# Designing a minibinder for a DNA repair methyltransferase

The starting design is a 78-residue minibinder that meets its target, methylated-DNA--[protein]-cysteine S-methyltransferase, through an N-terminal loop and two helices.

Target sequence: MDTLTQLRSASPYLQRCDTPIGRIEVASDGDAITAVAIEHNGSLPHDGLAYDSNAVADEAIAQLLDYFEGYRRGFSVPVAHRGTPFQLAVWQQLARLRWGQVTTYGAIAAAVGKTGSGRAVGGAIASNPTPLLVGCHRVLSATGRITGYSWGEGVKTKAWLLDHESIGHA

Starting binder: VNPYPDSDEDELVNRGDEILSKLVTKLLAAEAELERARAENPDENSPEVQKARNELKHASYRVGAFERFLAAAEERAA

The two are predicted to dock like this:
Amino acid sequence: MDTLTQLRSASPYLQRCDTPIGRIEVASDGDAITAVAIEHNGSLPHDGLAYDSNAVADEAIAQLLDYFEGYRRGFSVPVAHRGTPFQLAVWQQLARLRWGQVTTYGAIAAAVGKTGSGRAVGGAIASNPTPLLVGCHRVLSATGRITGYSWGEGVKTKAWLLDHESIGHA
Amino acid sequence: VNPYPDSDEDELVNRGDEILSKLVTKLLAAEAELERARAENPDENSPEVQKARNELKHASYRVGAFERFLAAAEERAA
């Protein structure tokens, strides 16, 4: 089994949709969503490759479409993360955030027992494998400013998501 | 039980006709797009036909899911 086959075997199921922030791709391992990508410069990670979907990936796409229509505010598809203990702790804090809720890098750092480690928290947030399903766009600076976003068209995409959820930002 | 977590069930029911109308409009558009994609791409395995088929699948599922939600909400209110 070659390297590409092994990588596809880990999360072999994909599904995609068009949204106001570009195309979105979800990946599933058969039981849960393991990755979400937002189109950047016209590309998704698996463009050009044949793919199959499964029930979990299809459900995630349906829920994302409902979210972009504005009447679905939360997701119920199973999500599975792999990462360091620190990354997992940060992503678990992000998973607590609901539609319209906001937190800060400092608050996340305190919640994971790393007060003063906002830069390290920012790195873990930027590595979130499942944006949208786990709402990392809901993290702002202490002054309520957007300082970055690793997906789609960057800070423009984050601003769109915050406006969609009626979250004020500077 | 609200299958739309974090959403207000009473608000969704009150907006039920609006939401369902938008979902049905997207379903009709997806049906038309599949017909267009097939007319322009005879191969059912072409990326364009596959995309249109997937869009129809999602649109159809979303209408059905919302209708089931509304029916269940009416049952709980009765």

The binder's loop runs along target residues Tyr71 to Gly74. Its first helix touches the target's Glu69 and Tyr71, and its second lies against an acidic target helix bearing Asp58, Glu59 and Asp66.

All structures and outcomes here are computed, not measured. Each mutant is built from and compared with the best design so far, the incumbent. Swapped residues always belong to the binder, and the partners they touch belong to the target.

## 1. Positions 19 and 62

Ile19, in the first helix, rests on target Tyr71. Arg62, in the second, touches Ala62, hydrogen-bonds to Leu65's backbone and forms a salt bridge with Asp66. After Ile19 to Arg and Arg62 to Glu, does predicted binding go down?

Yes, steeply, and no reliable pose emerges. Glutamate probably repels Asp66, though burying a charge against Tyr71 could also hurt.

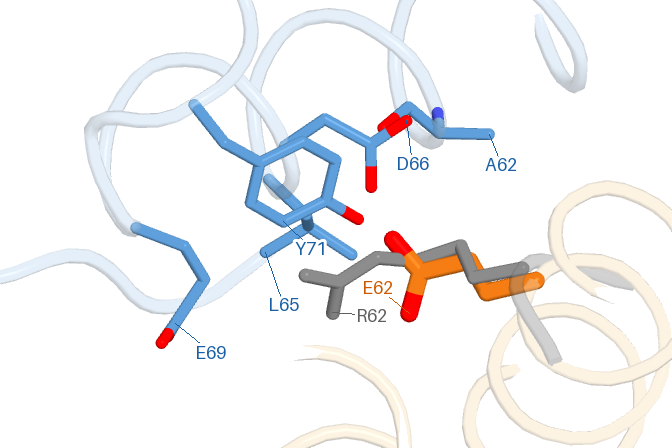
Arg62 to Glu, overlaid on the earlier pose near target Leu65 and Asp66, with the old side chain gray, the new orange and target residues blue. Throughout, dashed lines are the polar contacts of just the one model drawn; the description keeps to bonds found in a majority of the models.

## 2. Positions 4, 6 and 62

In the loop, Tyr4 lies against target Tyr71 and Arg72, while Asp6 touches Arg73 and Gly74 and pairs with Arg98. With Tyr4 to His, Asp6 to Glu and Arg62 to Val, is predicted binding tighter or looser?

Far looser, with no dependable placement. Valine cannot replace Arg62's salt bridge, a plausible cause, although the loop swaps may contribute.

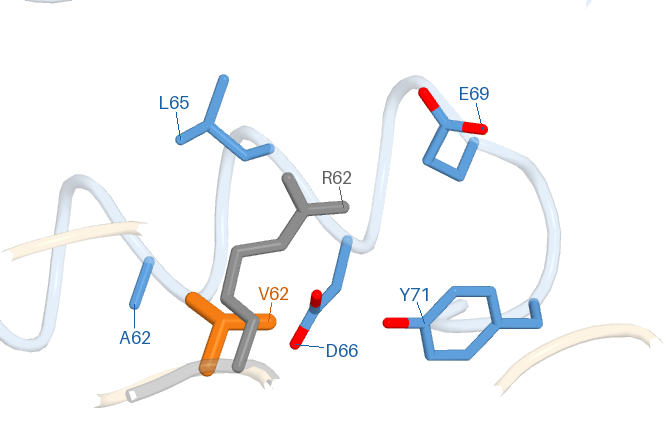
Arg62 to Val, overlaid on the earlier pose near target Ala62, Leu65 and Asp66.

## 3. Positions 4 and 15

Tyr4 leans on target Tyr71 and Arg72, and the first helix's Arg15 grazes Tyr71. Before we order Tyr4 to Trp with Arg15 to Asn, should we expect them to hurt binding?

Yes, predicted binding suffers. Tryptophan keeps tyrosine's partners, while Asn15 has no lasting contact. Binder Pro3 and Arg62 gain polar contacts, but Ser7 and Leu23 lose Tyr71, and Arg62 loses its backbone hydrogen bond. The fit around Tyr71 may be disturbed.

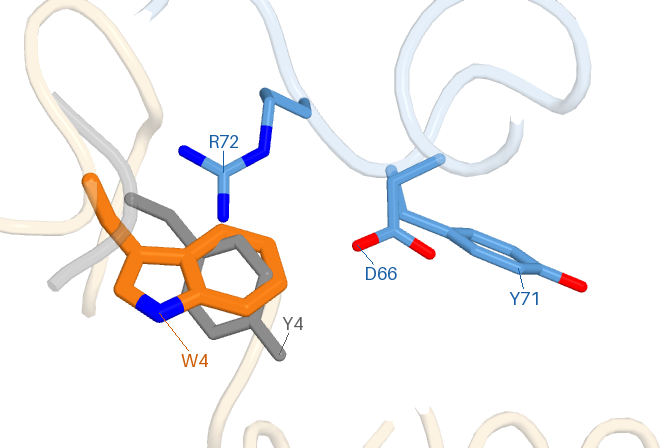
Tyr4 to Trp beside target Tyr71 and Arg72.

## 4. Positions 61 and 62

Tyr61, in the second helix, hydrogen-bonds to target Glu59 and lies against Ala62, while Arg62 pairs with Asp66. How do Tyr61 to His and Arg62 to Lys affect the predicted favourability of binding?

It falls sharply, leaving the pose uncertain. These swaps look conservative, but histidine has less reach than tyrosine, and lysine lacks arginine's broad hydrogen-bonding tip. Either difference could matter.

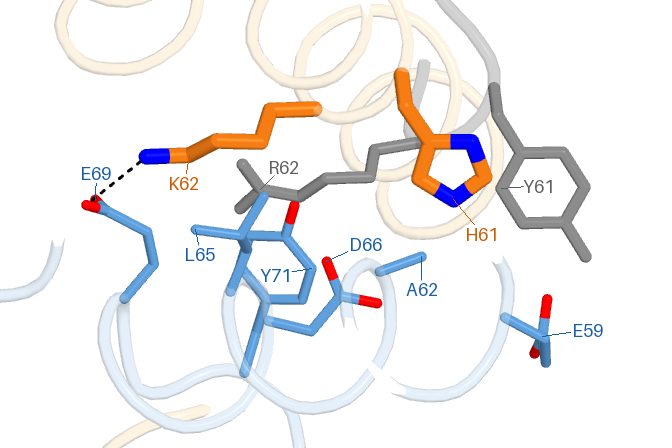
Tyr61 to His and Arg62 to Lys near target Glu59, Ala62 and Asp66.

## 5. Positions 5 and 65

Pro5 sits on target Gly74, their backbones hydrogen-bonded. Ala65, in the second helix, has no regular partner. Would Pro5 to Leu and Ala65 to Lys hurt the binder's modelled grip?

No, they improve it, and this mutant becomes the incumbent. Leu5 keeps the backbone bond and also reaches Ser76. Lys65 pairs with Glu59, despite the like-charged Arg72 nearby.

Elsewhere, binder Asn54 and His58 bond to target Arg16's backbone and Arg62 gains Glu69, while packing on Tyr71 and Arg98 thins. Both the longer loop side chain and the added charge pairing could explain the gain.

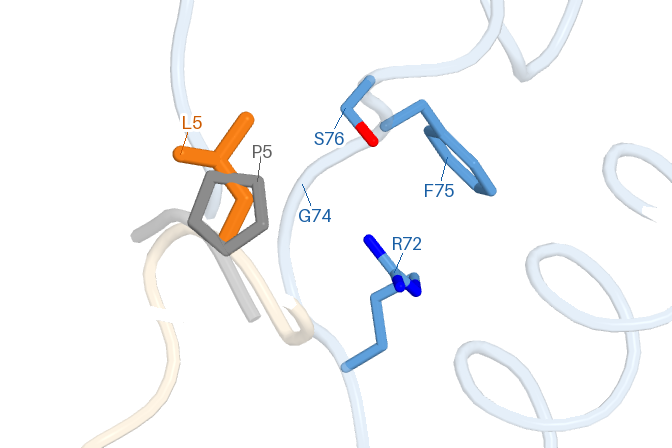
Pro5 to Leu beside target Gly74, Phe75 and Ser76.

## 6. Positions 4, 26 and 61

Tyr4 now only brushes the target. Lys26, in the first helix, pairs with Glu69, and Tyr61 bonds to Glu59. What do Tyr4 to Leu, Lys26 to Ile and Tyr61 to Phe do to the predicted interaction?

They loosen it greatly, and no convincing pose remains. Phenylalanine lacks the hydroxyl that meets Glu59 and isoleucine has no charge, so lost polar contacts may be responsible.

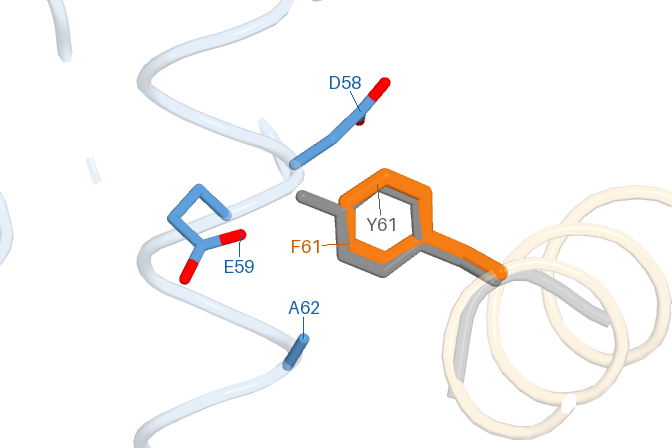
Tyr61 to Phe near target Glu59 and Ala62.

## 7. Positions 5, 61 and 65

Leu5 covers target Gly74 and Ser76, while Tyr61 and Lys65 share Glu59. After Leu5 to Pro, Tyr61 to Arg and Lys65 to Ala, does predicted binding go down?

Yes, a long way, with no trustworthy pose. This mutant is simply the starting design with Arg61. Since the start has a defined interface, arginine appears a poor substitute for tyrosine's ring and hydroxyl, even beside an acid.

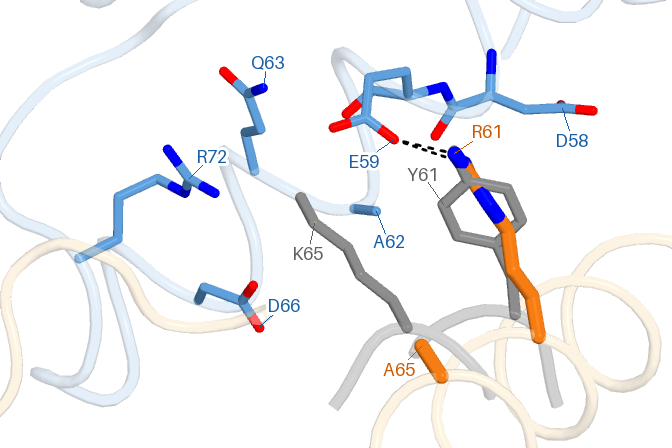
Tyr61 to Arg and Lys65 to Ala near target Glu59, Ala62 and Arg72.

## 8. Positions 3 and 58

The backbone of Pro3, in the loop, bonds to target Arg72. His58, in the second helix, touches Gln15, Ile61 and Leu65 and bonds to Arg16's backbone. With Pro3 to Asp and His58 to Asp, is predicted binding tighter or looser?

Much looser, and the placement is unresolved. A charge probably sits badly against the nonpolar Ile61 and Leu65, though Asp3 may share the blame.

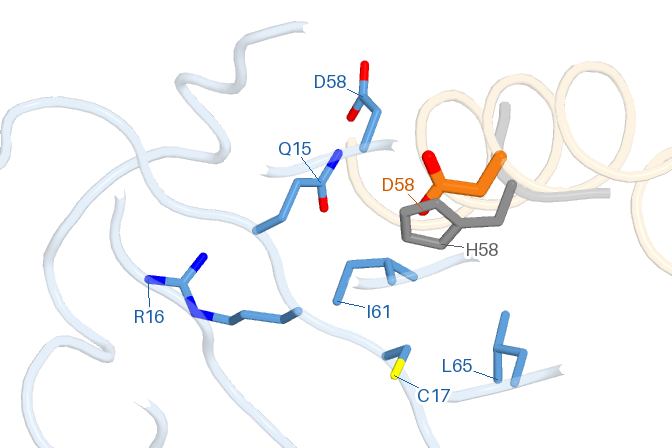
His58 to Asp, overlaid on the earlier pose near target Gln15, Ile61 and Leu65.

## 9. Positions 4 and 65

Tyr4 skims target Asp66 and Tyr71 to Arg73, while Lys65 pairs with Glu59. Before ordering Tyr4 to Leu with Lys65 to His, should we expect them to hurt binding?

Yes, predicted binding suffers badly. Both new side chains merely graze Arg72. The missing salt bridge may contribute, but the start also lacks it, so losing tyrosine's ring may matter too.

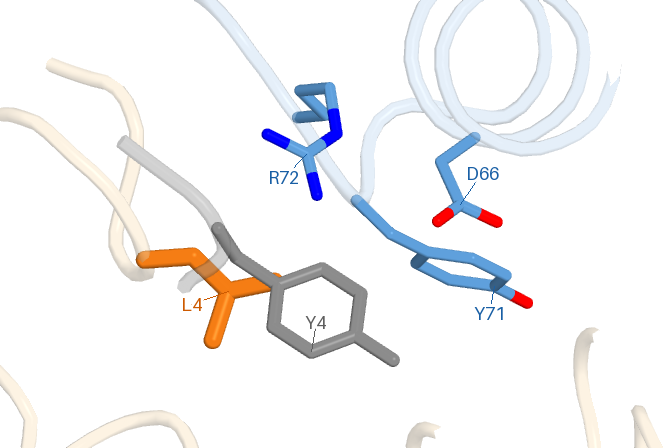
Tyr4 to Leu near target Asp66, Tyr71 and Arg72.

## 10. Positions 3 and 12

Pro3 has its backbone bond to target Arg72, and the first helix's Leu12 lightly touches Tyr71. How do Pro3 to Glu and Leu12 to Arg affect the predicted favourability of binding?

It goes down. Glu3 loses steady contact, while Arg12 presses on Tyr71 and Arg72. Binder Asp8 gains contacts with Arg72 and Arg73, but repulsion between Arg12 and Arg72, or a floppier loop, may outweigh them.

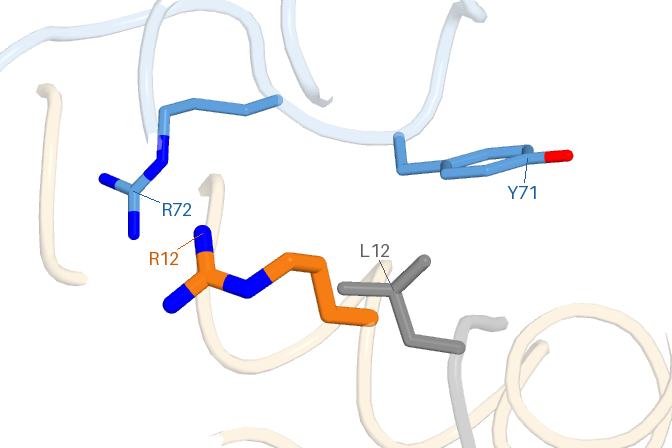
Leu12 to Arg beside target Tyr71 and Arg72.

## 11. Positions 6 and 26

Asp6 touches target Arg73 and Gly74 and pairs with Arg98, while Lys26 pairs with Glu69. Would Asp6 to Trp and Lys26 to Asn hurt the modelled grip?

No, it holds about steady, and the incumbent stays. Trp6 lies against Arg73, Gly74 and Arg98, while Asn26 loses contact. Neither salt bridge seems essential, though tryptophan's packing could be offsetting their loss.

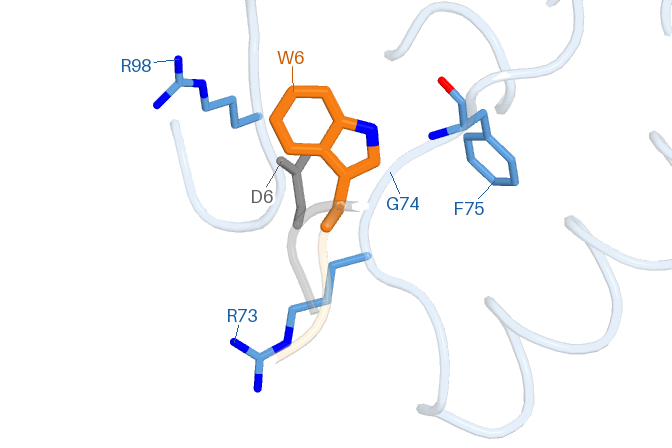
Asp6 to Trp beside target Arg73, Gly74 and Arg98.

## 12. Positions 19 and 58

Ile19 rests on target Tyr71, and His58 on Gln15, Ile61 and Leu65. What do Ile19 to Ala and His58 to Arg do to the predicted interaction?

They loosen it severely, leaving no credible pose. Alanine probably falls short of Tyr71, and arginine again brings charge to a largely nonpolar spot. The two effects cannot be separated.

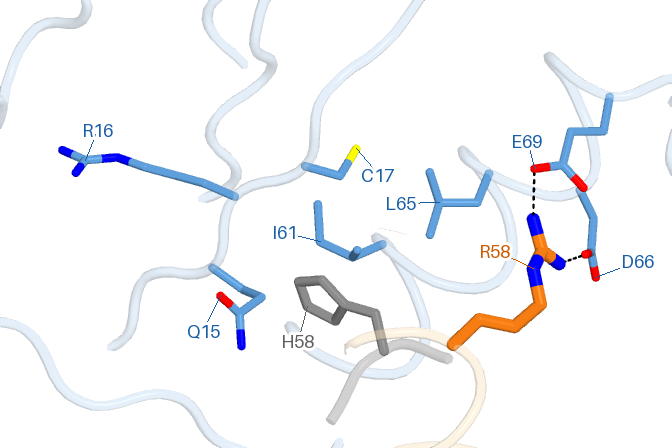
His58 to Arg near target Gln15, Ile61 and Leu65.

## 13. Positions 4, 26 and 57

Tyr4 brushes the target around Tyr71, and Lys26 pairs with Glu69. Lys57, in the second helix, bonds to Ser53 and pairs with Asp58. After Tyr4 to Glu, Lys26 to Tyr and Lys57 to Arg, does predicted binding go down?

Yes, heavily. Glu4 only grazes Arg98, Tyr26 touches Glu69 without a salt bridge, and Arg57 keeps Asp58 but not Ser53. Binder Asn54 trades its bond to Arg16 for one to Tyr51. Since mutant 11 tolerates losing Lys26, Tyr4's removal is a reasonable suspect.

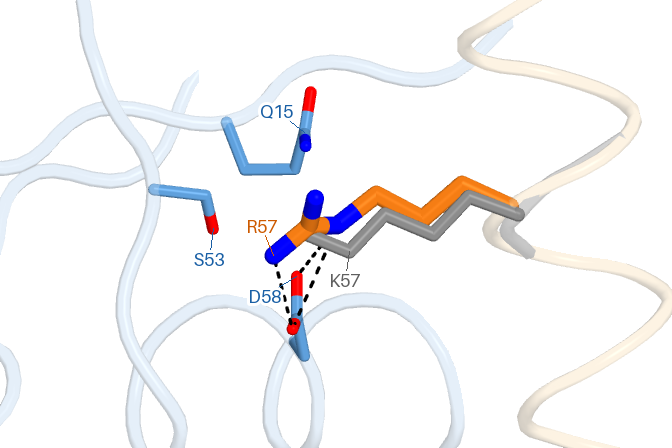
Lys57 to Arg near target Ser53 and Asp58.

## 14. Positions 6, 7 and 58

Asp6 pairs with target Arg98, its neighbour Ser7 bonds to the backbones of Tyr71 and Arg73, and His58 bonds to Arg16 while touching Gln15, Ile61 and Leu65. With Asp6 to Gly, Ser7 to Pro and His58 to Ile, is predicted binding tighter or looser?

Tighter, making this the new incumbent. Gly6 bonds backbone to backbone with Arg73, Pro7 nestles against Tyr71, Arg72 and Arg73, and Ile58 meets target Asp58 and Ile61. Binder Asn54 now rests on Gln15, giving up its hydrogen bonds to Gln15 and Arg16.

Glycine may let the loop approach closely, proline may stiffen it, and isoleucine plausibly suits the nonpolar patch. No swap can be credited alone.

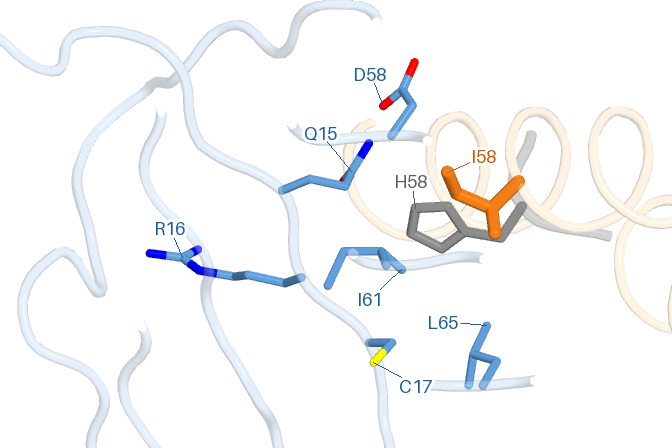
His58 to Ile near target Asp58, Ile61 and Leu65.

## 15. Positions 7, 50 and 75

Pro7 lies along target Tyr71 to Arg73. In the second helix, Gln50 grazes target Ala50 and Glu75 has no regular partner. Before ordering Pro7 to Asn, Gln50 to Glu and Glu75 to Arg, should we expect them to hurt binding?

Yes, predicted binding weakens. Asn7 only skims the target loop, and binder Leu5 loses contact with Phe75. Glu50 and Arg75 remain peripheral, so a poorer loop fit is the likeliest explanation.

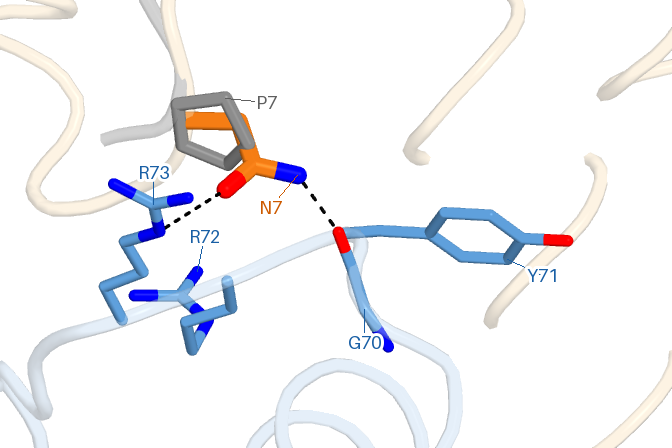
Pro7 to Asn beside target Tyr71, Arg72 and Arg73.

## 16. Positions 15, 26 and 62

Arg15 grazes target Tyr71 and Lys26 pairs with Glu69. Arg62 touches Ala62 and Leu65 and bridges to Asp66 and Glu69. How do Arg15 to Ser, Lys26 to Arg and Arg62 to Tyr affect the predicted favourability of binding?

It drops sharply, and the pose becomes indeterminate. Tyrosine cannot supply Arg62's salt bridges, probably the main loss.

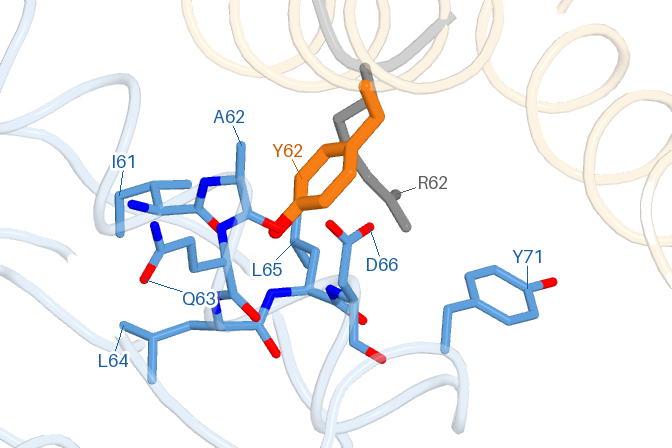
Arg62 to Tyr, overlaid on the earlier pose near target Ala62, Leu65 and Asp66.

## What this target wants

Mutant 14 is the best design overall, with a confidently modelled interface and better predicted binding than the start. It carries Leu5 and Lys65 from mutant 5, plus Gly6, Pro7 and Ile58.

Final binder: VNPYLGPDEDELVNRGDEILSKLVTKLLAAEAELERARAENPDENSPEVQKARNELKIASYRVGKFERFLAAAEERAA

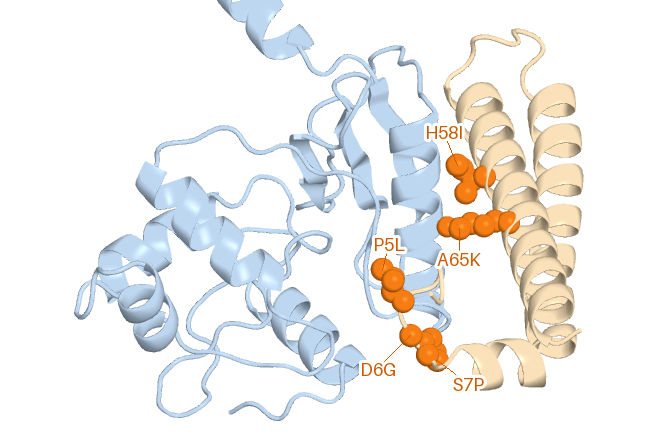
The final complex, with the target pale blue, the binder pale orange and side chains that differ from the start as orange spheres.

The predictions favor a second helix offering positive charges to the target's acids: Lys57 to Asp58, Arg62 to Asp66 and Glu69, and Lys65 to Glu59. They also favor tyrosine's ring and hydroxyl at binder position 61, and an uncharged side chain such as isoleucine at 58. On the first helix, nonpolar Ile19 suits target Tyr71, while Lys26 seems more negotiable.

In the loop, they favor Leu5, Gly6 and Pro7, which fit closely along target Tyr71 to Ser76, with Pro3 and Tyr4 retained.

They disfavor replacing Tyr61 or Arg62, even conservatively, placing charge at binder positions 19 or 58, and putting arginine at 12, beside target Arg72. Because the swaps come in groups, most of these preferences remain inferences.